The target was the nucleoid occlusion factor SlmA, from Pseudomonadota: MNDAVQSSRSELKQSRRQAILEALAVQLEQHPGERITTAKLAASLGVSEAALYRHFPSKARMFEGLIEFAEDTVFGLIRKIVDEDDNALSRCEKIMALLMGFSAKNPGISSILVGVALTGETERLRQRVSQFFDRLETQFRQILRERELTLTEAGGRPVNETASLLVAVLEGHIQQFVRSGYRQSPLQGWDAKWQLISGMLRSYA

The starting binder was a 113-residue nanobody: QVQLVESGGGLVQPGRSLRLSCAASGYEFLFASMAWYRQAPGKQRELVASITFFGTANYADSVKGRFTISRDNGKNTVYLQMNSLKPEDTAVYYCNVEGSDYWGQGTQVTVSS

Structure prediction before any mutation:
């Protein structure tokens, strides 16, 4: 098989995988609270269930594909934030806004991230979502640890607890978004909320 | 603020290739569908290719098989690989956030001997 033929098959396979993930995200957005079936997903794409299974061996793998897509996108952009901004609190603000903006634009993925779309699915998917948020918490912890090393009075601030709090705030905003039927933006009032959060962080001795 | 910055245009001989890039900034449109348009002198702006956030691409008939649109969501950048360029591909190429009034400044592509 020459390189041109193999390249065309690779592009078609990747295009099909992306179309399946997009269709799943749309189904989750349009049918909140409903369990997604592979039959409905195949119908929405005009293909057979067998065609879906050629690309993803199970529905659980399709969900994992969406989580991986979100993770790759978000952490690529987080790396850019960290590279372009050297202020710890500004980095945290931008990362929070990024996650909330991503969630606002991707209601179906948001329902996965808060567990609503995972009701009745395998335990492995909840663990995969936990890994996503663990990675995010680690990122906040690294930024905040670096800040402690640059302050005159190091070692007095609760880095781990602060990182955990930021993740909890983020998850809460995504949950409010999903629970409201996508009407309450995760970014609503964010500037004022960030002023409150960052004020507490600056005043902690 | 959303900003779109195109690059990669130039003067090339027929049959050669160019790769255009569009770097987007701002949070409001980070996860949007993106498109490339072109406008030749004296003609209306026309769609060349579009790509969804998930990577689903669409092409104008005049460029199918020759042009490839792609995106790197981690860099918020969209690309247009233009192969087998023809004189009729000569135009200013614009990047656009679909469904918005946000356009780049454009990059000139000229295909001539």
């Amino acid at each position: 098989m020459n390189d041109a033929v193999q390249s065309s098959r690779s592009e078609l396979k990747q295009s099909r995988r992306q179309a399946i993930l997009e269709a799943l995200a749309v189904q989750l957005e349009q049918h909140p609270g409903e369990r997604i079936t592979t039959a409905k997903l195949a119908a929405s794409l005009g293909v057979s269930e067998a065609a879906l299974y050629r690309h993803f061996p199970s529905k659980a793998r399709m969900f994992e594909g969406l989580i991986e897509f979100a993770e790759d996108t978000v952490f690529g952009l987080i790396r850019k934030i960290v590279d372009e901004d050297d202020n710890a609190l500004s980095r945290c603000e931008k990362i929070m806004a990024l996650l909330m903006g991503f969630s606002a634009k991707n209601p179906g993925i948001s329902s996965i991230l808060v567990g609503v779309a995972l009701t009745g699915e395998t335990e492995r998917l909840r663990q995969r979502v936990s890994q996503f948020f663990d990675r995010l918490e680690t990122q906040f912890r690294q930024i905040l640890r670096e800040r402690e090393l640059t302050l005159t009075e190091a070692g007095g601030r609760p880095v781990n607890e602060t990182a955990s709090l930021l993740v909890a705030v983020l998850e809460g905003h995504i949950q409010q978004f999903v629970r409201s039927g996508y009407r309450q933006s995760p970014l609503q009032g964010w500037d004022a909320k960030w002023q409150l959060i960052s004020g507490m962080l600056r005043s902690y001795a | 603020q959303v900003q779109l910055v195109e690059s990669g245009g130039g003067l090339v001989q027929p049959g050669r290739s160019l790769r255009l890039s569009c770097a987007a900034s701002g949070y409001e449109f980070l996860f949007a569908s993106m498109a490339w348009y072109r406008q030749a002198p004296g003609k209306q702006r026309e769609l060349v290719a579009s790509i969804t956030f998930f990577g689903t691409a669409n092409y104008a008939d005049s460029v199918k098989g020759r042009f490839t649109i792609s995106r790197d969501n981690g860099k918020n950048t969209v690309y247009l690989q233009m192969n087998s360029l023809k004189p009729e591909d000569t135009a200013v190429y614009y990047c656009n956030v679909e469904g918005s009034d946000y356009w780049g400044q454009g990059t000139q592509v000229t295909v001539s001997s």

The site was mostly helical, with nonpolar side chains such as L21, L66, F69, L77, F102 and I109 among charged ones such as E22 and K105. In the nanobody, numbered sequentially, F31 of CDR1 lay against SlmA's T73, L77, L98, G101, F102 and K105. In CDR2, F53 met the target's F69, T73, F102 and N106, while F54 nestled among L21, E22, A25, L66, F69 and I109. The binder's T52 and T56 both hydrogen-bonded to target E22.

All structures and outcomes here came from computation, not from measurements of binding. Each variant was built on the baseline, the best design up to that point, and compared with it. Replacements always refer to the nanobody.

The first variant, F53→Y/F54→W/T56→H, was predicted to be very harmful. It could not be placed reliably on SlmA, so there were no new contacts to read. All three side chains grew, and crowding where the phenylalanines had sat was a plausible cause.

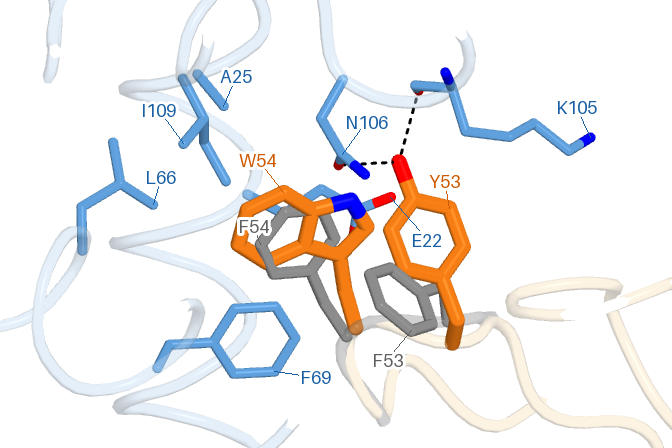
F54→W and F53→Y near SlmA's E22, F69 and I109, with old side chains in gray, new ones in orange and target residues in blue. In every panel, a dashed line is a polar contact in that particular model; only those that persist from model to model count as bonds in the text.

A32→S/T52→S/T56→V was computed to be favorable and became the baseline. S52 kept the hydrogen bond to target E22, and S32 brushed the target's K105. Valine, shaped like threonine but without the hydroxyl, traded position 56's hydrogen bond for close contact with SlmA's Q18, A19 and E22. Nonpolar contact may have suited that spot better, though the replacements were not separated.

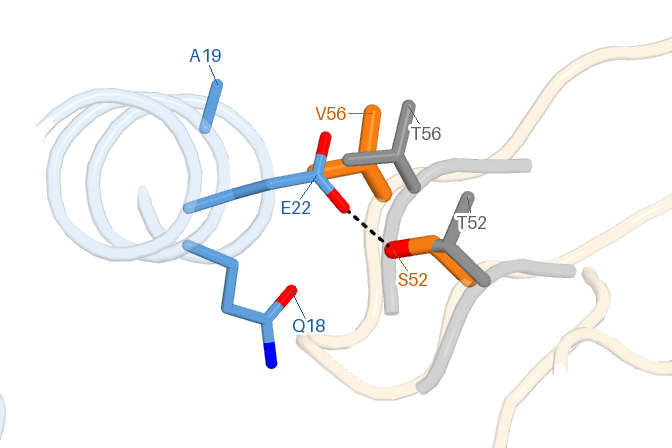
T56→V and T52→S beside the target's Q18, A19 and E22.

Next, Y27→T/F29→P was predicted to be helpful, and both replacements were carried forward. The contacts did not explain why: Y27 had rested on target L98, T27 only grazed K105, and neither residue at 29 consistently reached SlmA. Proline restricts the backbone, so it might have steadied CDR1.

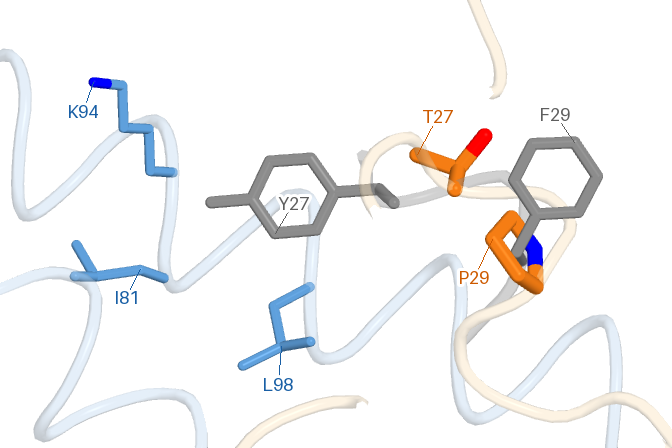
Y27→T and F29→P, shown with SlmA's I81, K94 and L98.

For F54→L/G55→R, the computed result was strongly unfavorable. No trustworthy complex emerged. The variant removed the ring that had filled the space by target L66, F69 and I109, and put a long, charged side chain where glycine had just skimmed Q18. Either could have disturbed the fit.

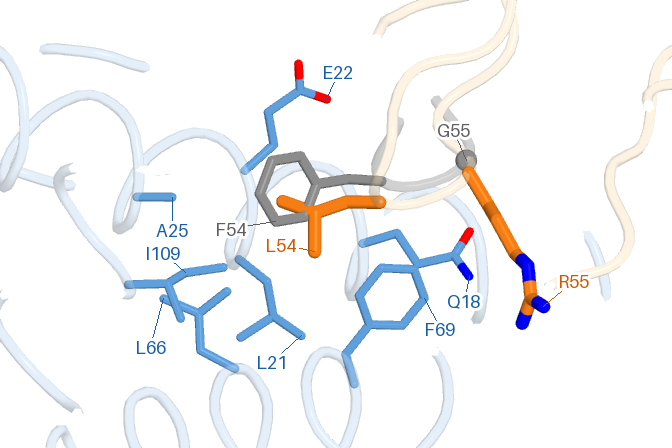
F54→L and G55→R with target residues including Q18, L66, F69 and I109.

F31→Y/F54→L was predicted to be harmful. Y31 lost the target's L77 but reached L98 and made a backbone hydrogen bond with N106. L54 kept SlmA's E22, L66 and F69 and added L21 and a backbone hydrogen bond with Q18, but let go of A25 and I109. Leucine evidently could sit here, though perhaps it filled the space less well than a flat ring.

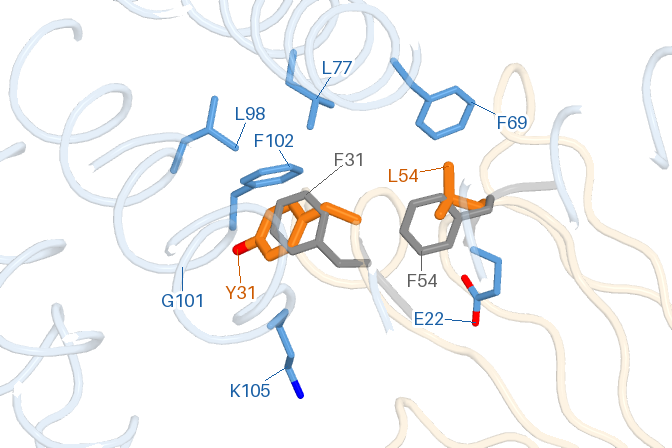
F31→Y and F54→L among SlmA's E22, F69, L98, F102 and K105.

The computation found S32→A/F53→G/F54→S highly unfavorable, and gave no dependable binding mode. Alanine at 32 merely restored the starting residue, so the likelier cause was the loss of both CDR2 rings. Glycine and serine offer almost nothing to cover nonpolar target residues such as F69 and F102.

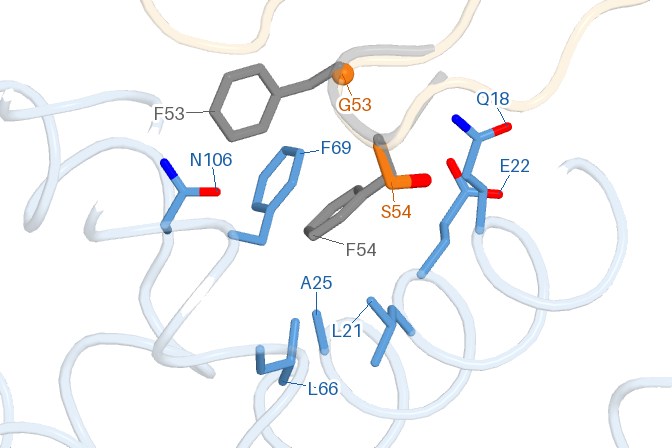
F54→S and F53→G, laid onto the baseline's pose, near the target's L21, L66, F69 and N106.

F31→Y/S52→Y/F53→N was predicted to do great harm. Its position on SlmA was left uncertain. A bulky tyrosine replaced the small serine that bonded to target E22, and a polar amide replaced the ring against F69 and F102. These seemed likelier culprits than Y31, which had been accommodated before.

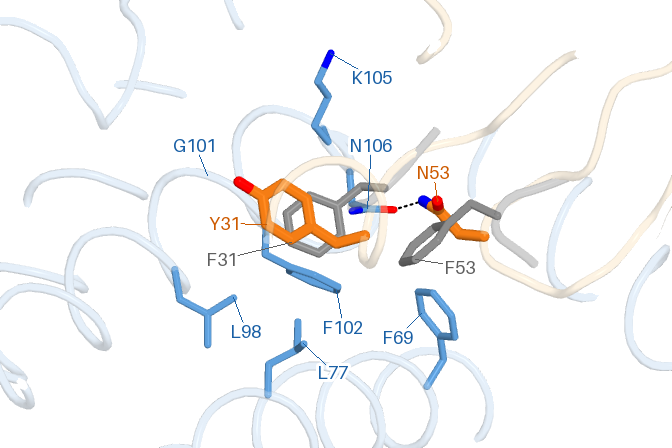
F31→Y and F53→N with SlmA's F69, L77, F102, K105 and N106.

With T27→Y/L30→V/V56→T, the computed outcome was unfavorable. Y27 lay against the target's L98 and G101, and V30 touched L77 as leucine had. T56 recovered its hydrogen bond to target E22 but gave up valine's contact with Q18 and A19. This fitted a preference for a nonpolar residue at 56, without isolating it.

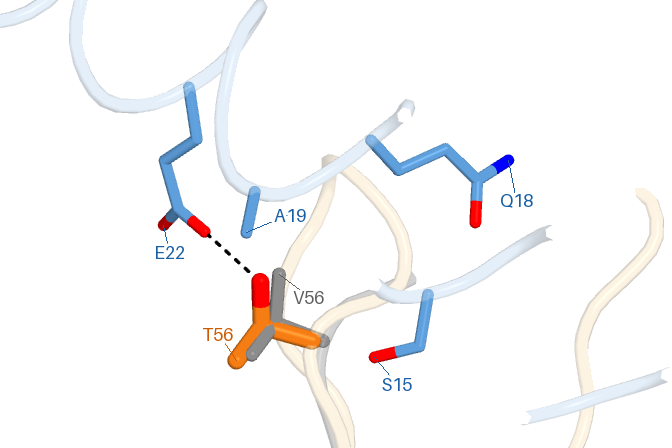
V56→T next to the target's S15, Q18, A19 and E22.

E28→D/F53→Y, a chemically modest pair, was predicted to be severely harmful. D28 lost the glutamate's faint contact with target K105, while Y53 kept F69 and F102 but no longer met T73 or N106. Since position 28 had been peripheral, the tyrosine was the stronger suspect: its added hydroxyl may have had no room in a snug, largely nonpolar space.

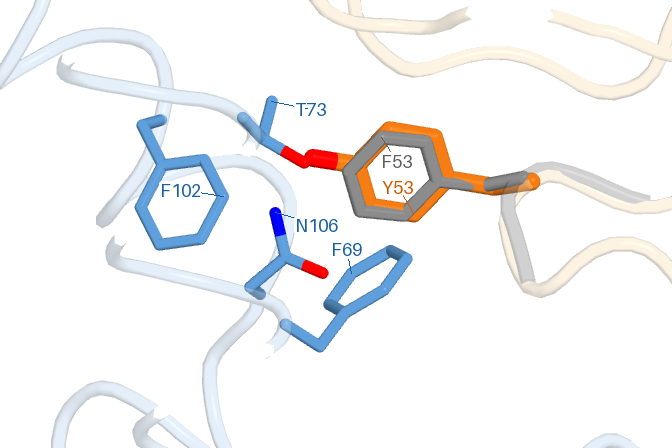
F53→Y with SlmA's F69, T73, F102 and N106.

S32→G/S52→F/F53→R was computed to be very unfavorable. R53 formed salt bridges with the target's E22 and E29 and a hydrogen bond to N106, but abandoned F69, T73 and F102. F52 leaned on E22 without serine's hydrogen bond, G32 made no lasting contact, and the binder's F54 lost target I109. The new charge pairs apparently could not repay what was lost.

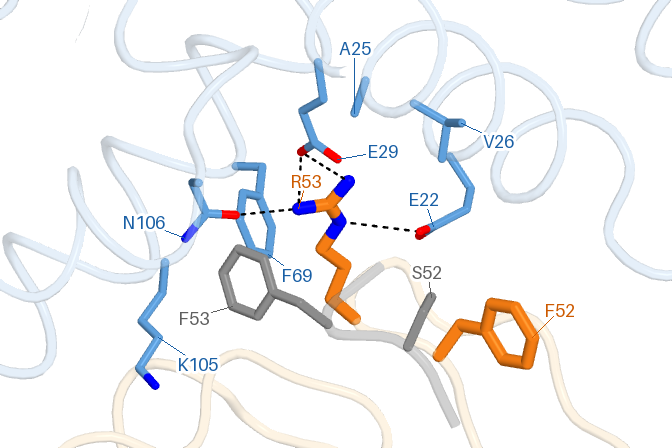
F53→R and S52→F near the target's E22, E29, F69 and N106.

The prediction for F31→D/G55→Y/V56→N was that it was harmful. D31 retained only target K105, giving up the ring's contacts with L77, G101 and F102. Y55 met SlmA's Q18 and F69, and N56 hydrogen-bonded to E22 and the backbone of A19. The nanobody also settled differently, with its A24 and G26 backbones bonding to target K80. Again, extra hydrogen bonds did not seem to offset lost nonpolar contact.

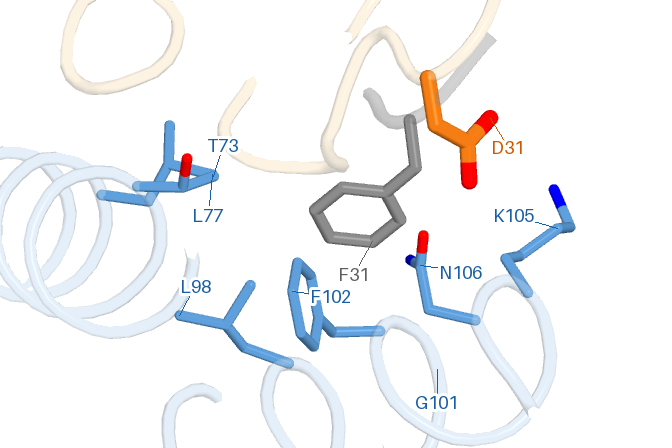
F31→D with SlmA's L77, G101, F102 and K105.

S52→Y/F53→L was computed to be deeply unfavorable, and yielded no credible arrangement of the two proteins. Leucine kept position 53 hydrophobic, but that did not suffice alongside a large residue at 52. The cause could have been the missing ring, crowding near target E22, or both.

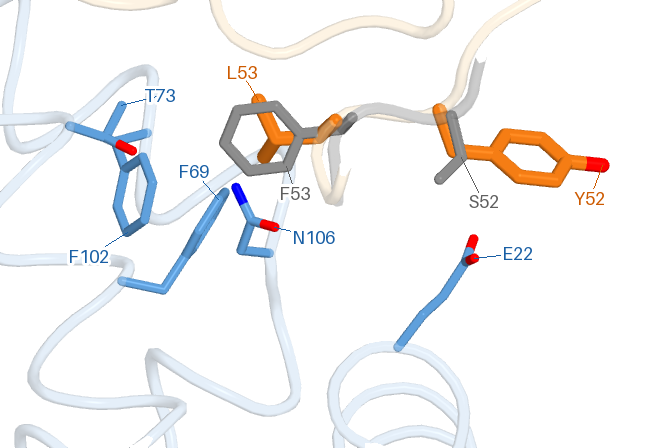
F53→L and S52→Y beside the target's E22, F69, T73 and F102.

G26→I/F31→Y was predicted to be helpful, making it the new baseline. Where glycine had made no regular contact, I26 lay against the target's L77 and K80, a natural match for a leucine and the hydrocarbon stem of a lysine. Y31 kept SlmA's F102 and K105 but released L77 and G101. The binder's N76 also reached target L77, while its L30 moved off it. Isoleucine offered the more obvious explanation, though it was not tested alone.

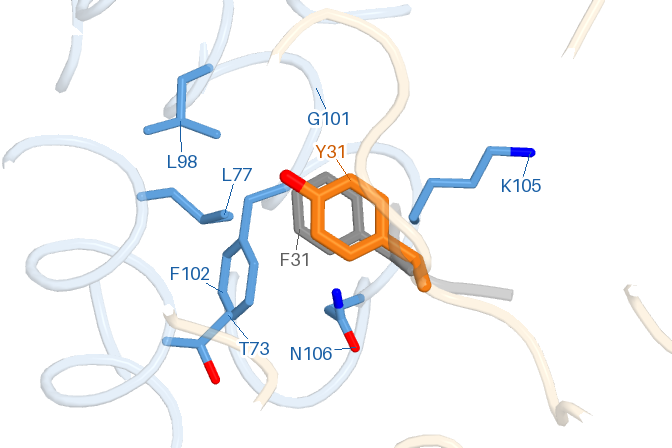
F31→Y among SlmA's L77, G101, F102 and K105.

T27→Y/S100→G was predicted to be harmless but no improvement, and was not kept. Unlike the threonine, Y27 engaged the target's K80, I81, E84 and K94, with a hydrogen bond to E84. Position 100, in CDR3, stayed clear of SlmA. The binder's P29 gained target L77 as its N76 lost it. The contacts left it unclear why a broader interface brought no benefit.

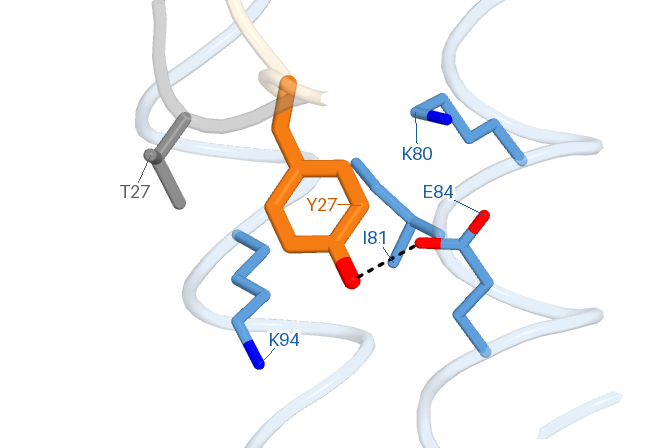
T27→Y with the target's K80, I81, E84 and K94.

For Y31→I/F54→W, the predicted harm was large. I31 touched the same target residues as tyrosine, F102 and K105, and W54 kept all of phenylalanine's partners while adding L21. The contacts alone therefore gave no explanation. Tryptophan may have been too large to fit comfortably, or position 31 may have needed its ring.

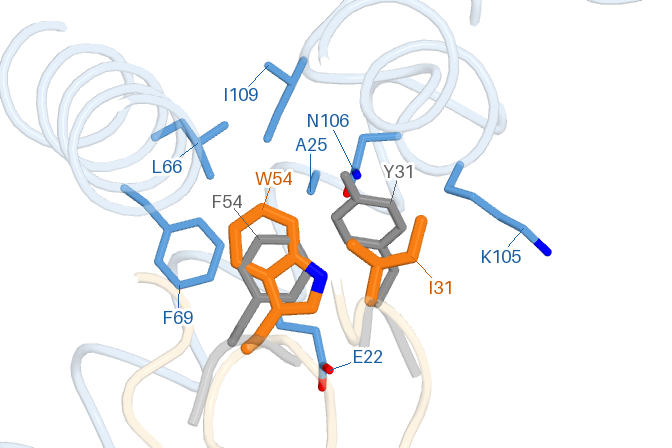
F54→W and Y31→I near SlmA's A25, L66, F69, K105 and I109.

F53→L/F54→P was computed to be sharply unfavorable, with no convincing placement on the target. Both rings that had met SlmA's F69 were gone, and proline may also have bent the CDR2 turn out of shape.

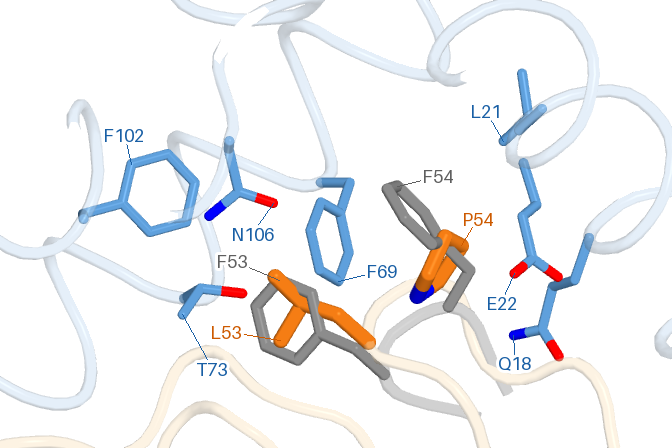
F54→P and F53→L with the target's L21, E22, F69 and F102.

I26→N/Y31→P/F54→T was predicted to be extremely harmful, and its complex could not be modelled with confidence. It removed the side chains facing target L77, F102 and L66 all at once. The smaller or more polar substitutes probably left too little nonpolar surface to seat the nanobody.

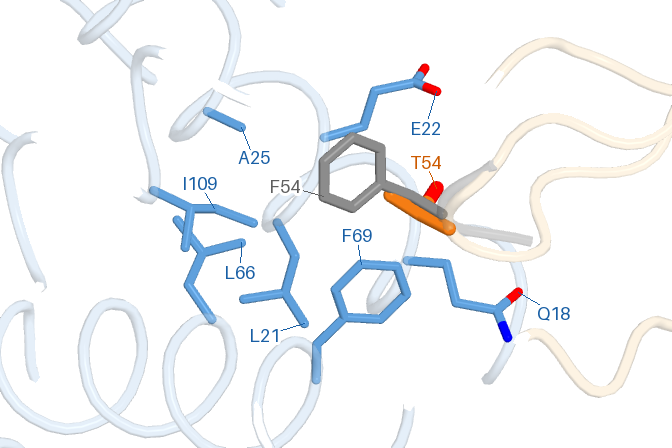
F54→T, laid onto the baseline's pose, among SlmA's E22, A25, L66, F69 and I109.

The best design overall carried G26→I/Y27→T/F29→P/F31→Y/A32→S/T52→S/T56→V. It was predicted to be far better than the start, with a confidently modelled interface. Its sequence was: QVQLVESGGGLVQPGRSLRLSCAASITEPLYSSMAWYRQAPGKQRELVASISFFGVANYADSVKGRFTISRDNGKNTVYLQMNSLKPEDTAVYYCNVEGSDYWGQGTQVTVSS

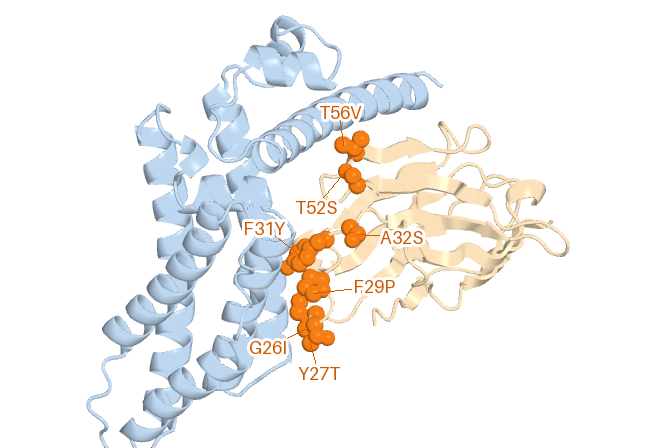
The final complex, with SlmA in pale blue, the nanobody in pale orange and side chains that differ from the start as orange spheres.

Above all, the predictions favored phenylalanine at binder positions 53 and 54, the first against SlmA's F69, T73 and F102, the second among E22, A25, L66, F69 and I109. Every variant that altered either fared worse, although each carried other replacements too. Beside them, the predictions favored a small hydroxyl residue at 52 to hydrogen-bond with target E22, and valine at 56 against Q18 and A19.

In CDR1, they favored an aromatic residue at 31, facing target F102 and K105, and hydrophobic isoleucine at 26, facing L77 and K80. The framework supported these in the final model: binder T68 hydrogen-bonded to target E11, N73 touched T73, and both N76 and the backbone of G74 met L77.

The predictions argued against bulk at 52, against swapping either CDR2 phenylalanine even for a close relative, and against giving up nonpolar contact in return for hydrogen bonds or salt bridges.